How does a nanobody grip a surface that mixes aromatic rings and greasy side chains with amides and a charged carboxylate? It has to cover the nonpolar parts while finding partners for the polar groups it takes out of water. That is the problem posed by this site on a cytochrome P460 domain-containing protein from a Planctomycetota bacterium.

Target sequence: MSEAVKVEMEIPDIEKMAHELWNKMQSENYHVNWKMWPGKEACYEGKEPHGAFLTTYVNTAAHEVIMQKKEKMPPGAIIIKENYMPDKNIASITVMHKIEGFAPDAFDWFWVKFAPNGKVMTEEKDGKTITLAGKVAGCIECHGKQTSNDYIFTSPLKLEHMY

Starting nanobody: EVQLQASGGGLVQPGGSLRLSCAASGISIRVLAMSWYRQAPGKQREVVATIRTNDYIYYQDSVEGRFTISRDMAKNTVYLQMNSLKPEDTAVYFCNAARRGPRLNQYWGQGTQVTVSS

Backbone model:
């Protein structure tokens, strides 16, 4: 019997990855040190399933793609969306992190939804508790409508010509 | 001009308490995001706690439940109440203030040493 047949595939420790991402965001004080998405002000109006208002922050790698219209986010890009209730309190923090090789079928995006205190949120679906970190099917299904824009709804990442 | 004056450090036994203060001048803390950072020898500076203008508060996991960040608007001062101190809390603590606008401005206070040792 081959050892390869009995070996479980190396599965990323999703909770460790989410925790490390949270700590990076907080240690860098992202809400003051990272750029906001160009053209999107703080607390701009959101859409379902996100909050009533949003603020979107991006690290340097992501910001360069947006400004230069490079069409795809490189490995290391991080996009943070703070989702607010109508009263402007934070309801959740959703993050997209491009991790080389993480999800080849879904453009290598690592998804996570944090509660305001940094715990990874869960949801109940069909009697199962689903952790909202990693290859999150709901995120992928919705954002997969934007395959021509690297799974991103916020604004076009490519230069568009007028006809 | 904005200035931050941090104070309240010292030597304390494990399980003890300290209160750090950060008095701001030149601008109201009401319009600033205020943070406490710390840096232990040989380690990177890390955020300990933040209080934002919308009253959102963040605590690092290792201090949550033990440390409390708060503001006194009348004194234009931010505090870090540190309870149940552990040797791992030994570091230089820094006050930080930031405000978003047409130009992002960030200000640092001088460090204050906290040493937790028997």

Residues are numbered sequentially along each chain, not by an antibody scheme, and substitutions are always in the binder. All structures and effects on binding come from computed models of the complex, not from measurement. Each variant is compared with the working design, the best so far.

What happens with R52N+N96Q+R100Y, spanning CDR2 and CDR3? Computed binding goes down sharply. Binder R52 had formed a salt bridge with target E82, R100 had hydrogen-bonded to the backbone of target H31 and W34, and N96 only grazed target N29. The variant has no reliable pose, and the blame cannot be divided.

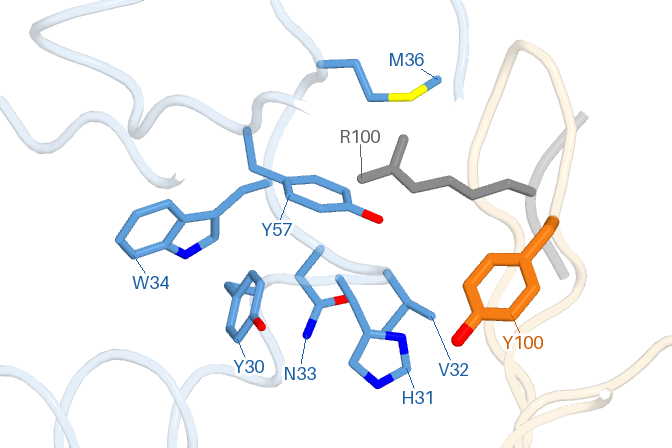
R100Y on the earlier pose near target H31, V32 and W34, with the old side chain gray, the new one orange and target residues blue. The close-ups each come from a single predicted structure, whose polar contacts are dashed; the discussion ignores those that don't recur across predictions.

How does R52Q+L104V+Q106Y fare? Predicted binding is much weaker, with no dependable pose. Glutamine lacks R52's charge, and valine shortens a CDR3 side chain that rested on target V32. Either could matter, as could added bulk at binder position 106.

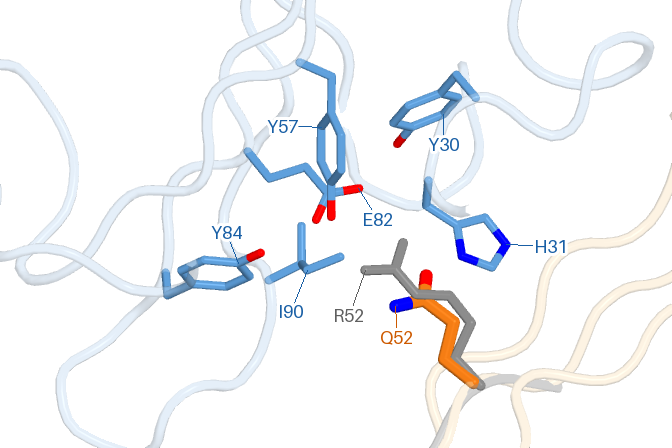
R52Q on the earlier pose near target H31 and E82.

And S35I+R52Q+Y56S, in CDR1 and CDR2? This variant is predicted to bind far worse, and its placement is uncertain. Besides the salt bridge, it gives up the Y56 ring that lay against target I90 and P116. Binder S35 had only brushed target N29.

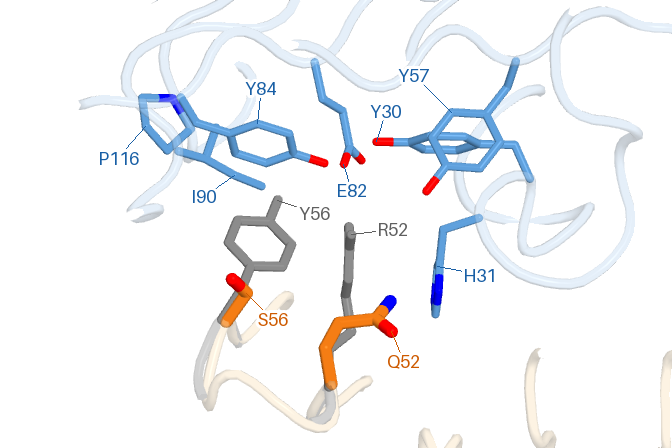
Y56S and R52Q on the earlier pose near target E82, I90 and P116.

Can lysine stand in for arginine, with R100K alone? Predicted binding is reduced. Binder R100 had donated hydrogen bonds to the target backbone and leaned on target V32, M36 and Y57, whereas lysine makes only glancing contacts. Charge alone seems insufficient in this pose, where arginine's flat guanidinium can reach several acceptors.

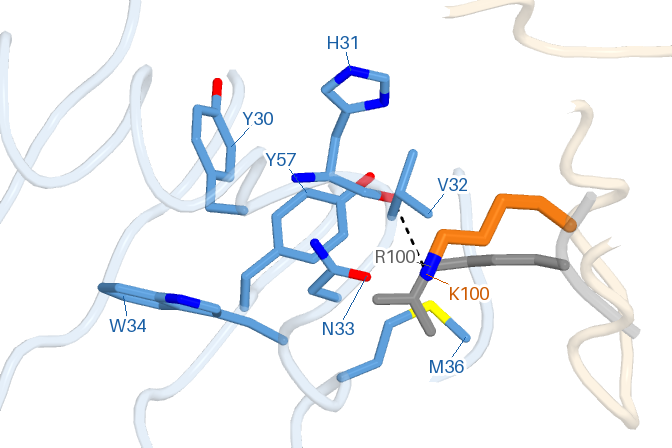
R100K near target H31, V32, W34 and Y57.

What about R100Y by itself? It is predicted to be very harmful, leaving no trustworthy pose. A rigid phenol probably cannot follow arginine's path to the target backbone. This substitution alone could account for the first variant's result.

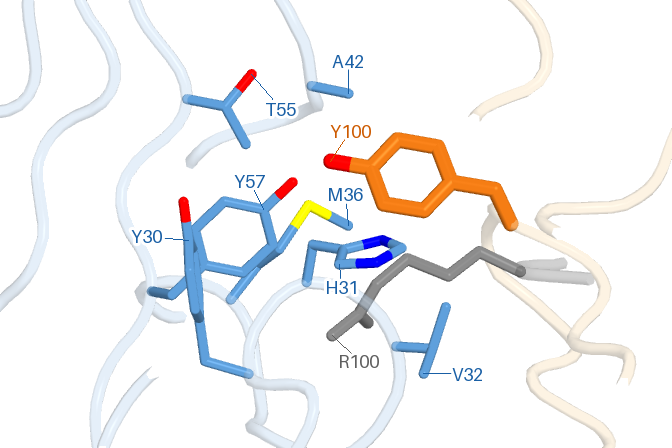
R100Y on the earlier pose near target H31, M36 and Y57.

What comes of R52H+Y56I+N96Y? Computed binding goes down steeply, and the model settles on no clear arrangement. Histidine is short and mostly neutral, a doubtful partner for target E82, and isoleucine lacks the hydroxyl and ring of binder Y56. None of the three substitutions is isolated here.

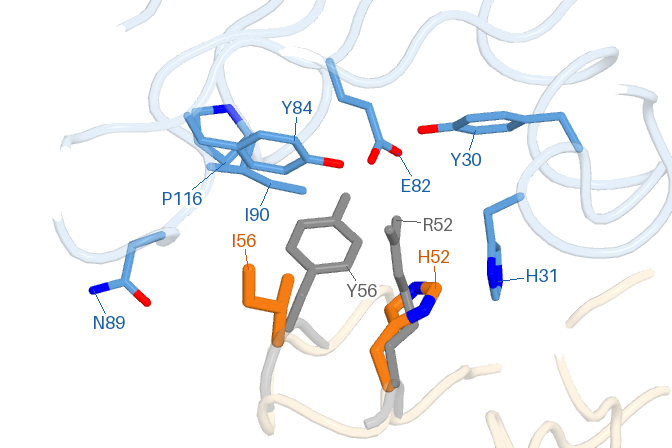
R52H and Y56I on the earlier pose near target E82, I90 and P116.

How about V31T+A33S+Y58W, in CDR1 and CDR2? Predicted binding is improved, and this becomes the working design. Binder A33 had scarcely reached target H31, but serine hydrogen-bonds to it. Y58 had lain on target W22 and Q26, while tryptophan covers target Q26 and S27 and hydrogen-bonds to N23. Binder position 31 still makes no steady contact. Binder S35, R52 and D61 gain hydrogen bonds, though Y56 loses its bond to target P116. The added polar pairing plausibly helps, but the credit is shared.

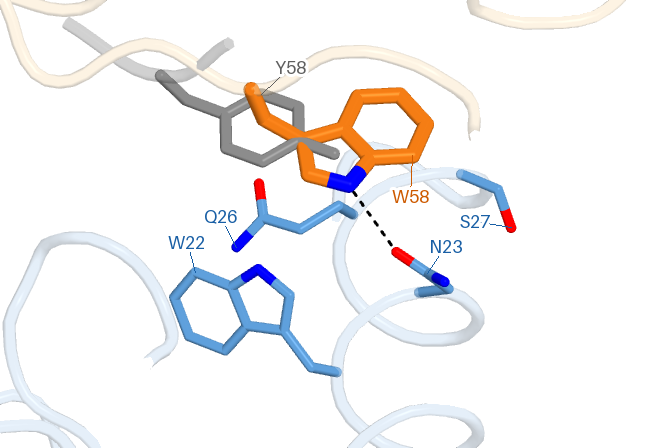
Y58W near target W22, N23, Q26 and S27.

From there, what does Y56F+W58R+L104R do? Predicted binding is greatly reduced, and no convincing pose emerges. Phenylalanine lacks the hydroxyl of Y56, which was hydrogen-bonded to the backbone of target I90. The arginines put charges where rings or hydrocarbon had met target Q26, S27 and V32, which may also be costly.

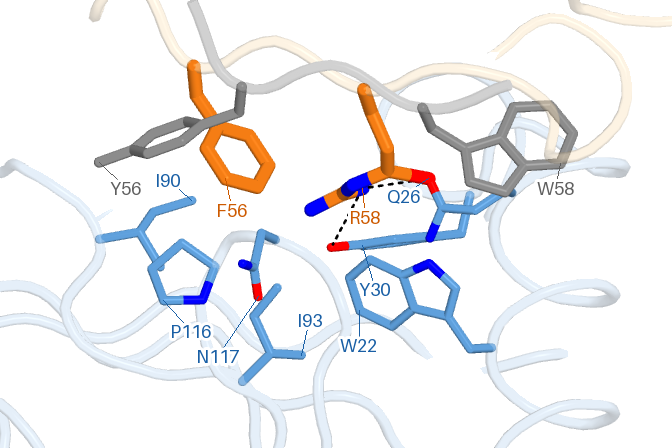
W58R and Y56F near target W22, Q26, I90 and P116.

What if CDR3 takes R100P? The variant is predicted to bind worse. Arginine had hydrogen-bonded to the backbone of target H31, V32 and W34, while proline has no donor and makes no lasting contact. New contacts from binder P102 to target M36 and binder Q106 to target N33 apparently fall short of compensating.

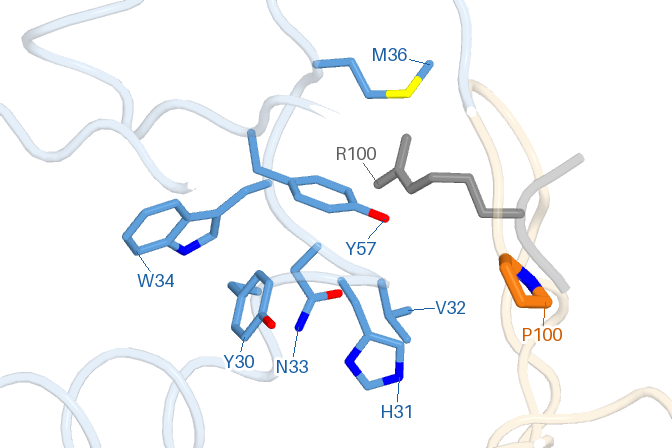
R100P near target H31, V32 and W34.

What follows from N54K+P102G, in CDR2 and CDR3? Computed binding goes up greatly, and both are carried forward. Lysine drops N54's hydrogen bond to target N89 and glycine only skims target V32 and W34, so their own contacts do not explain the gain.

The pose shifts, however. Binder D55 pairs backbone to backbone with target N117, Y56 gains contacts with target W22 and Q26, and R100 releases the backbone of target H31 and V32. Glycine's flexibility may permit this rearrangement, though neither substitution was tried alone.

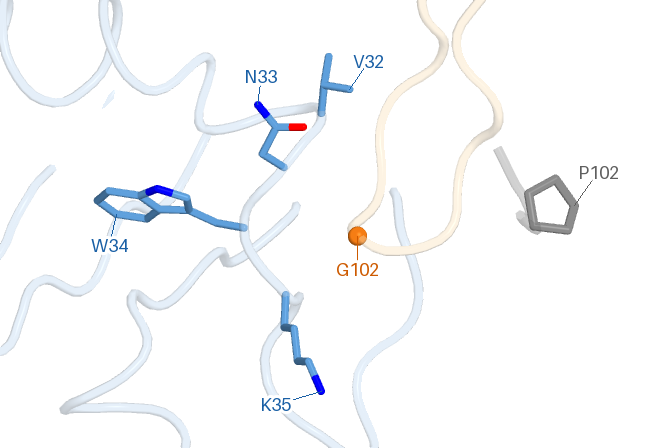
P102G near target V32 and W34, with the old binder laid onto the new pose.

How does Q106L, in CDR3, compare? Predicted binding is weaker. Leucine keeps glutamine's contact with target V32 but cannot make its hydrogen bond to target N33, suggesting that a polar tip is useful here.

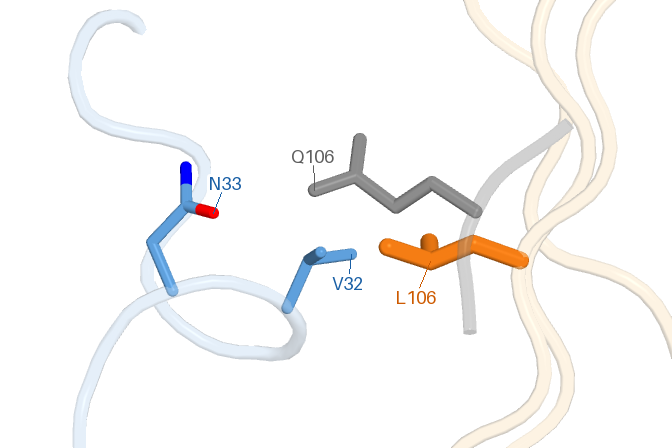
Q106L near target V32 and N33.

What about R99E+L104G in the same loop? Predicted binding is essentially unchanged, so the working design stays. Binder R99 had hardly met the target, L104 had no steady contact in this pose, and neither replacement engages it. That probably explains why a charge reversal and a lost side chain are tolerated.

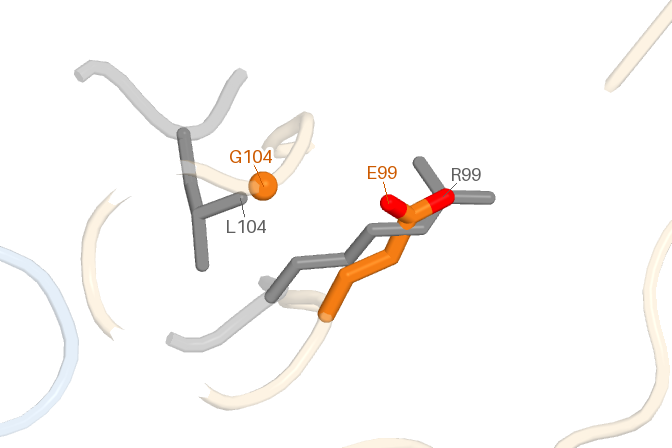
R99E and L104G, with no target residue close enough to draw.

What does R100P do in the present working design? This time it is predicted to be helpful, and it is kept. In the shifted pose, arginine had been salt-bridged to target E82 and hydrogen-bonded to target Y84. Proline instead rests against target H31, while binder R52 trades a hydrogen bond to target Y30 for one to H31, and the backbone of binder G101 bonds to target Y57. Proline may set the loop's shape now that position 100 no longer holds the earlier backbone bonds. The same substitution can have opposite effects in different poses.

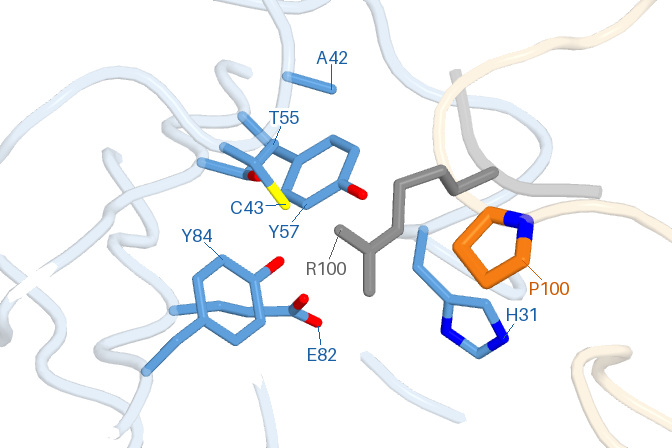
R100P near target H31, Y57, E82 and Y84.

How does S33R+D55L+N96L, across all three CDRs, turn out? Predicted binding is far weaker, with no credible pose. Arginine may be too large for the spot where binder S33 met target H31. D55 bonded to target N117 through its backbone and N96 was marginal, so their contributions are unclear.

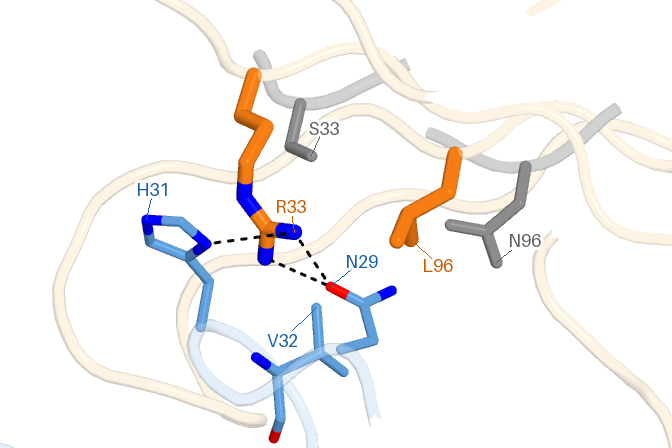
S33R and N96L near target N29, H31 and V32.

Can P100I do proline's job? Computed binding goes down. Isoleucine makes no steady contact, and the hydrogen bonds from binder R52 to target H31 and from binder G101 to target H31 and Y57 disappear. This suggests that proline supplies backbone geometry as well as nonpolar surface.

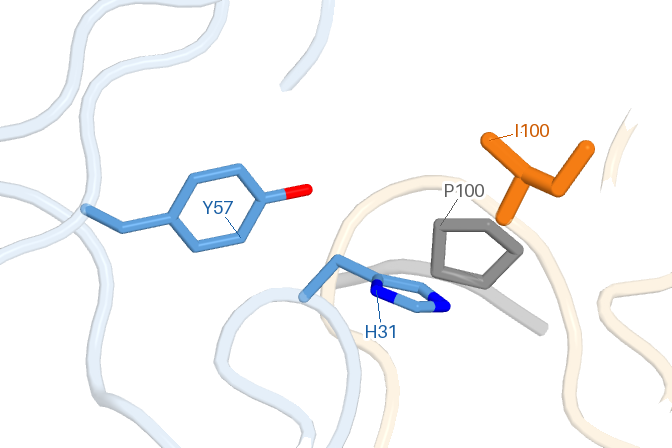
P100I near target H31 and Y57.

The best design overall carries V31T+A33S+N54K+Y58W+R100P+P102G. It is predicted to bind far better than the start, with a confidently modelled interface.

Final nanobody: EVQLQASGGGLVQPGGSLRLSCAASGISIRTLSMSWYRQAPGKQREVVATIRTKDYIWYQDSVEGRFTISRDMAKNTVYLQMNSLKPEDTAVYFCNAARPGGRLNQYWGQGTQVTVSS

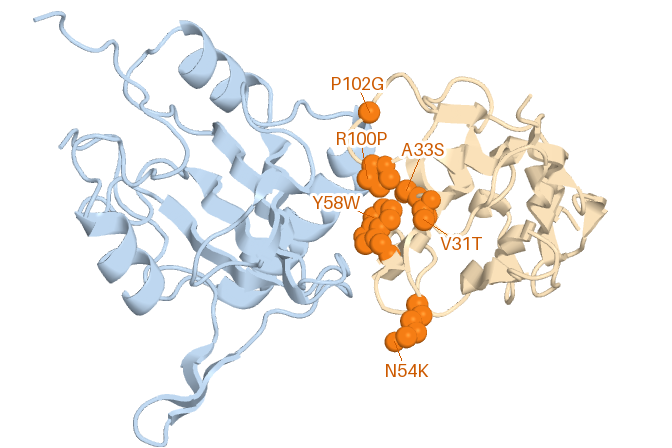
The final complex, with the target pale blue, the binder pale orange and side chains changed from the start as orange spheres.

The predictions favor a binder that surrounds target H31 with a small hydrogen-bonding side chain at 33, proline at 100, the G101 backbone and arginine at 52, which also pairs with target E82. They favor tyrosine at 56, spanning target W22, I90, I93 and P116 while hydrogen-bonding to target Q26 and Y30. Tryptophan at 58 and D61 meet the target helix around N23, and a polar glutamine suits position 106. The preferences at 33, 52, 56 and 58 rest on contacts and combined substitutions only.

Position 100 depends on its setting: arginine is favored in the earlier pose, and proline once K54 and G102 are present. Binder positions 99 and 104 appear tolerant in the shifted pose. The models argue against removing the partner of target E82, stripping the CDR2 aromatics, crowding target H31 or trading a hydrogen bond for plain hydrocarbon.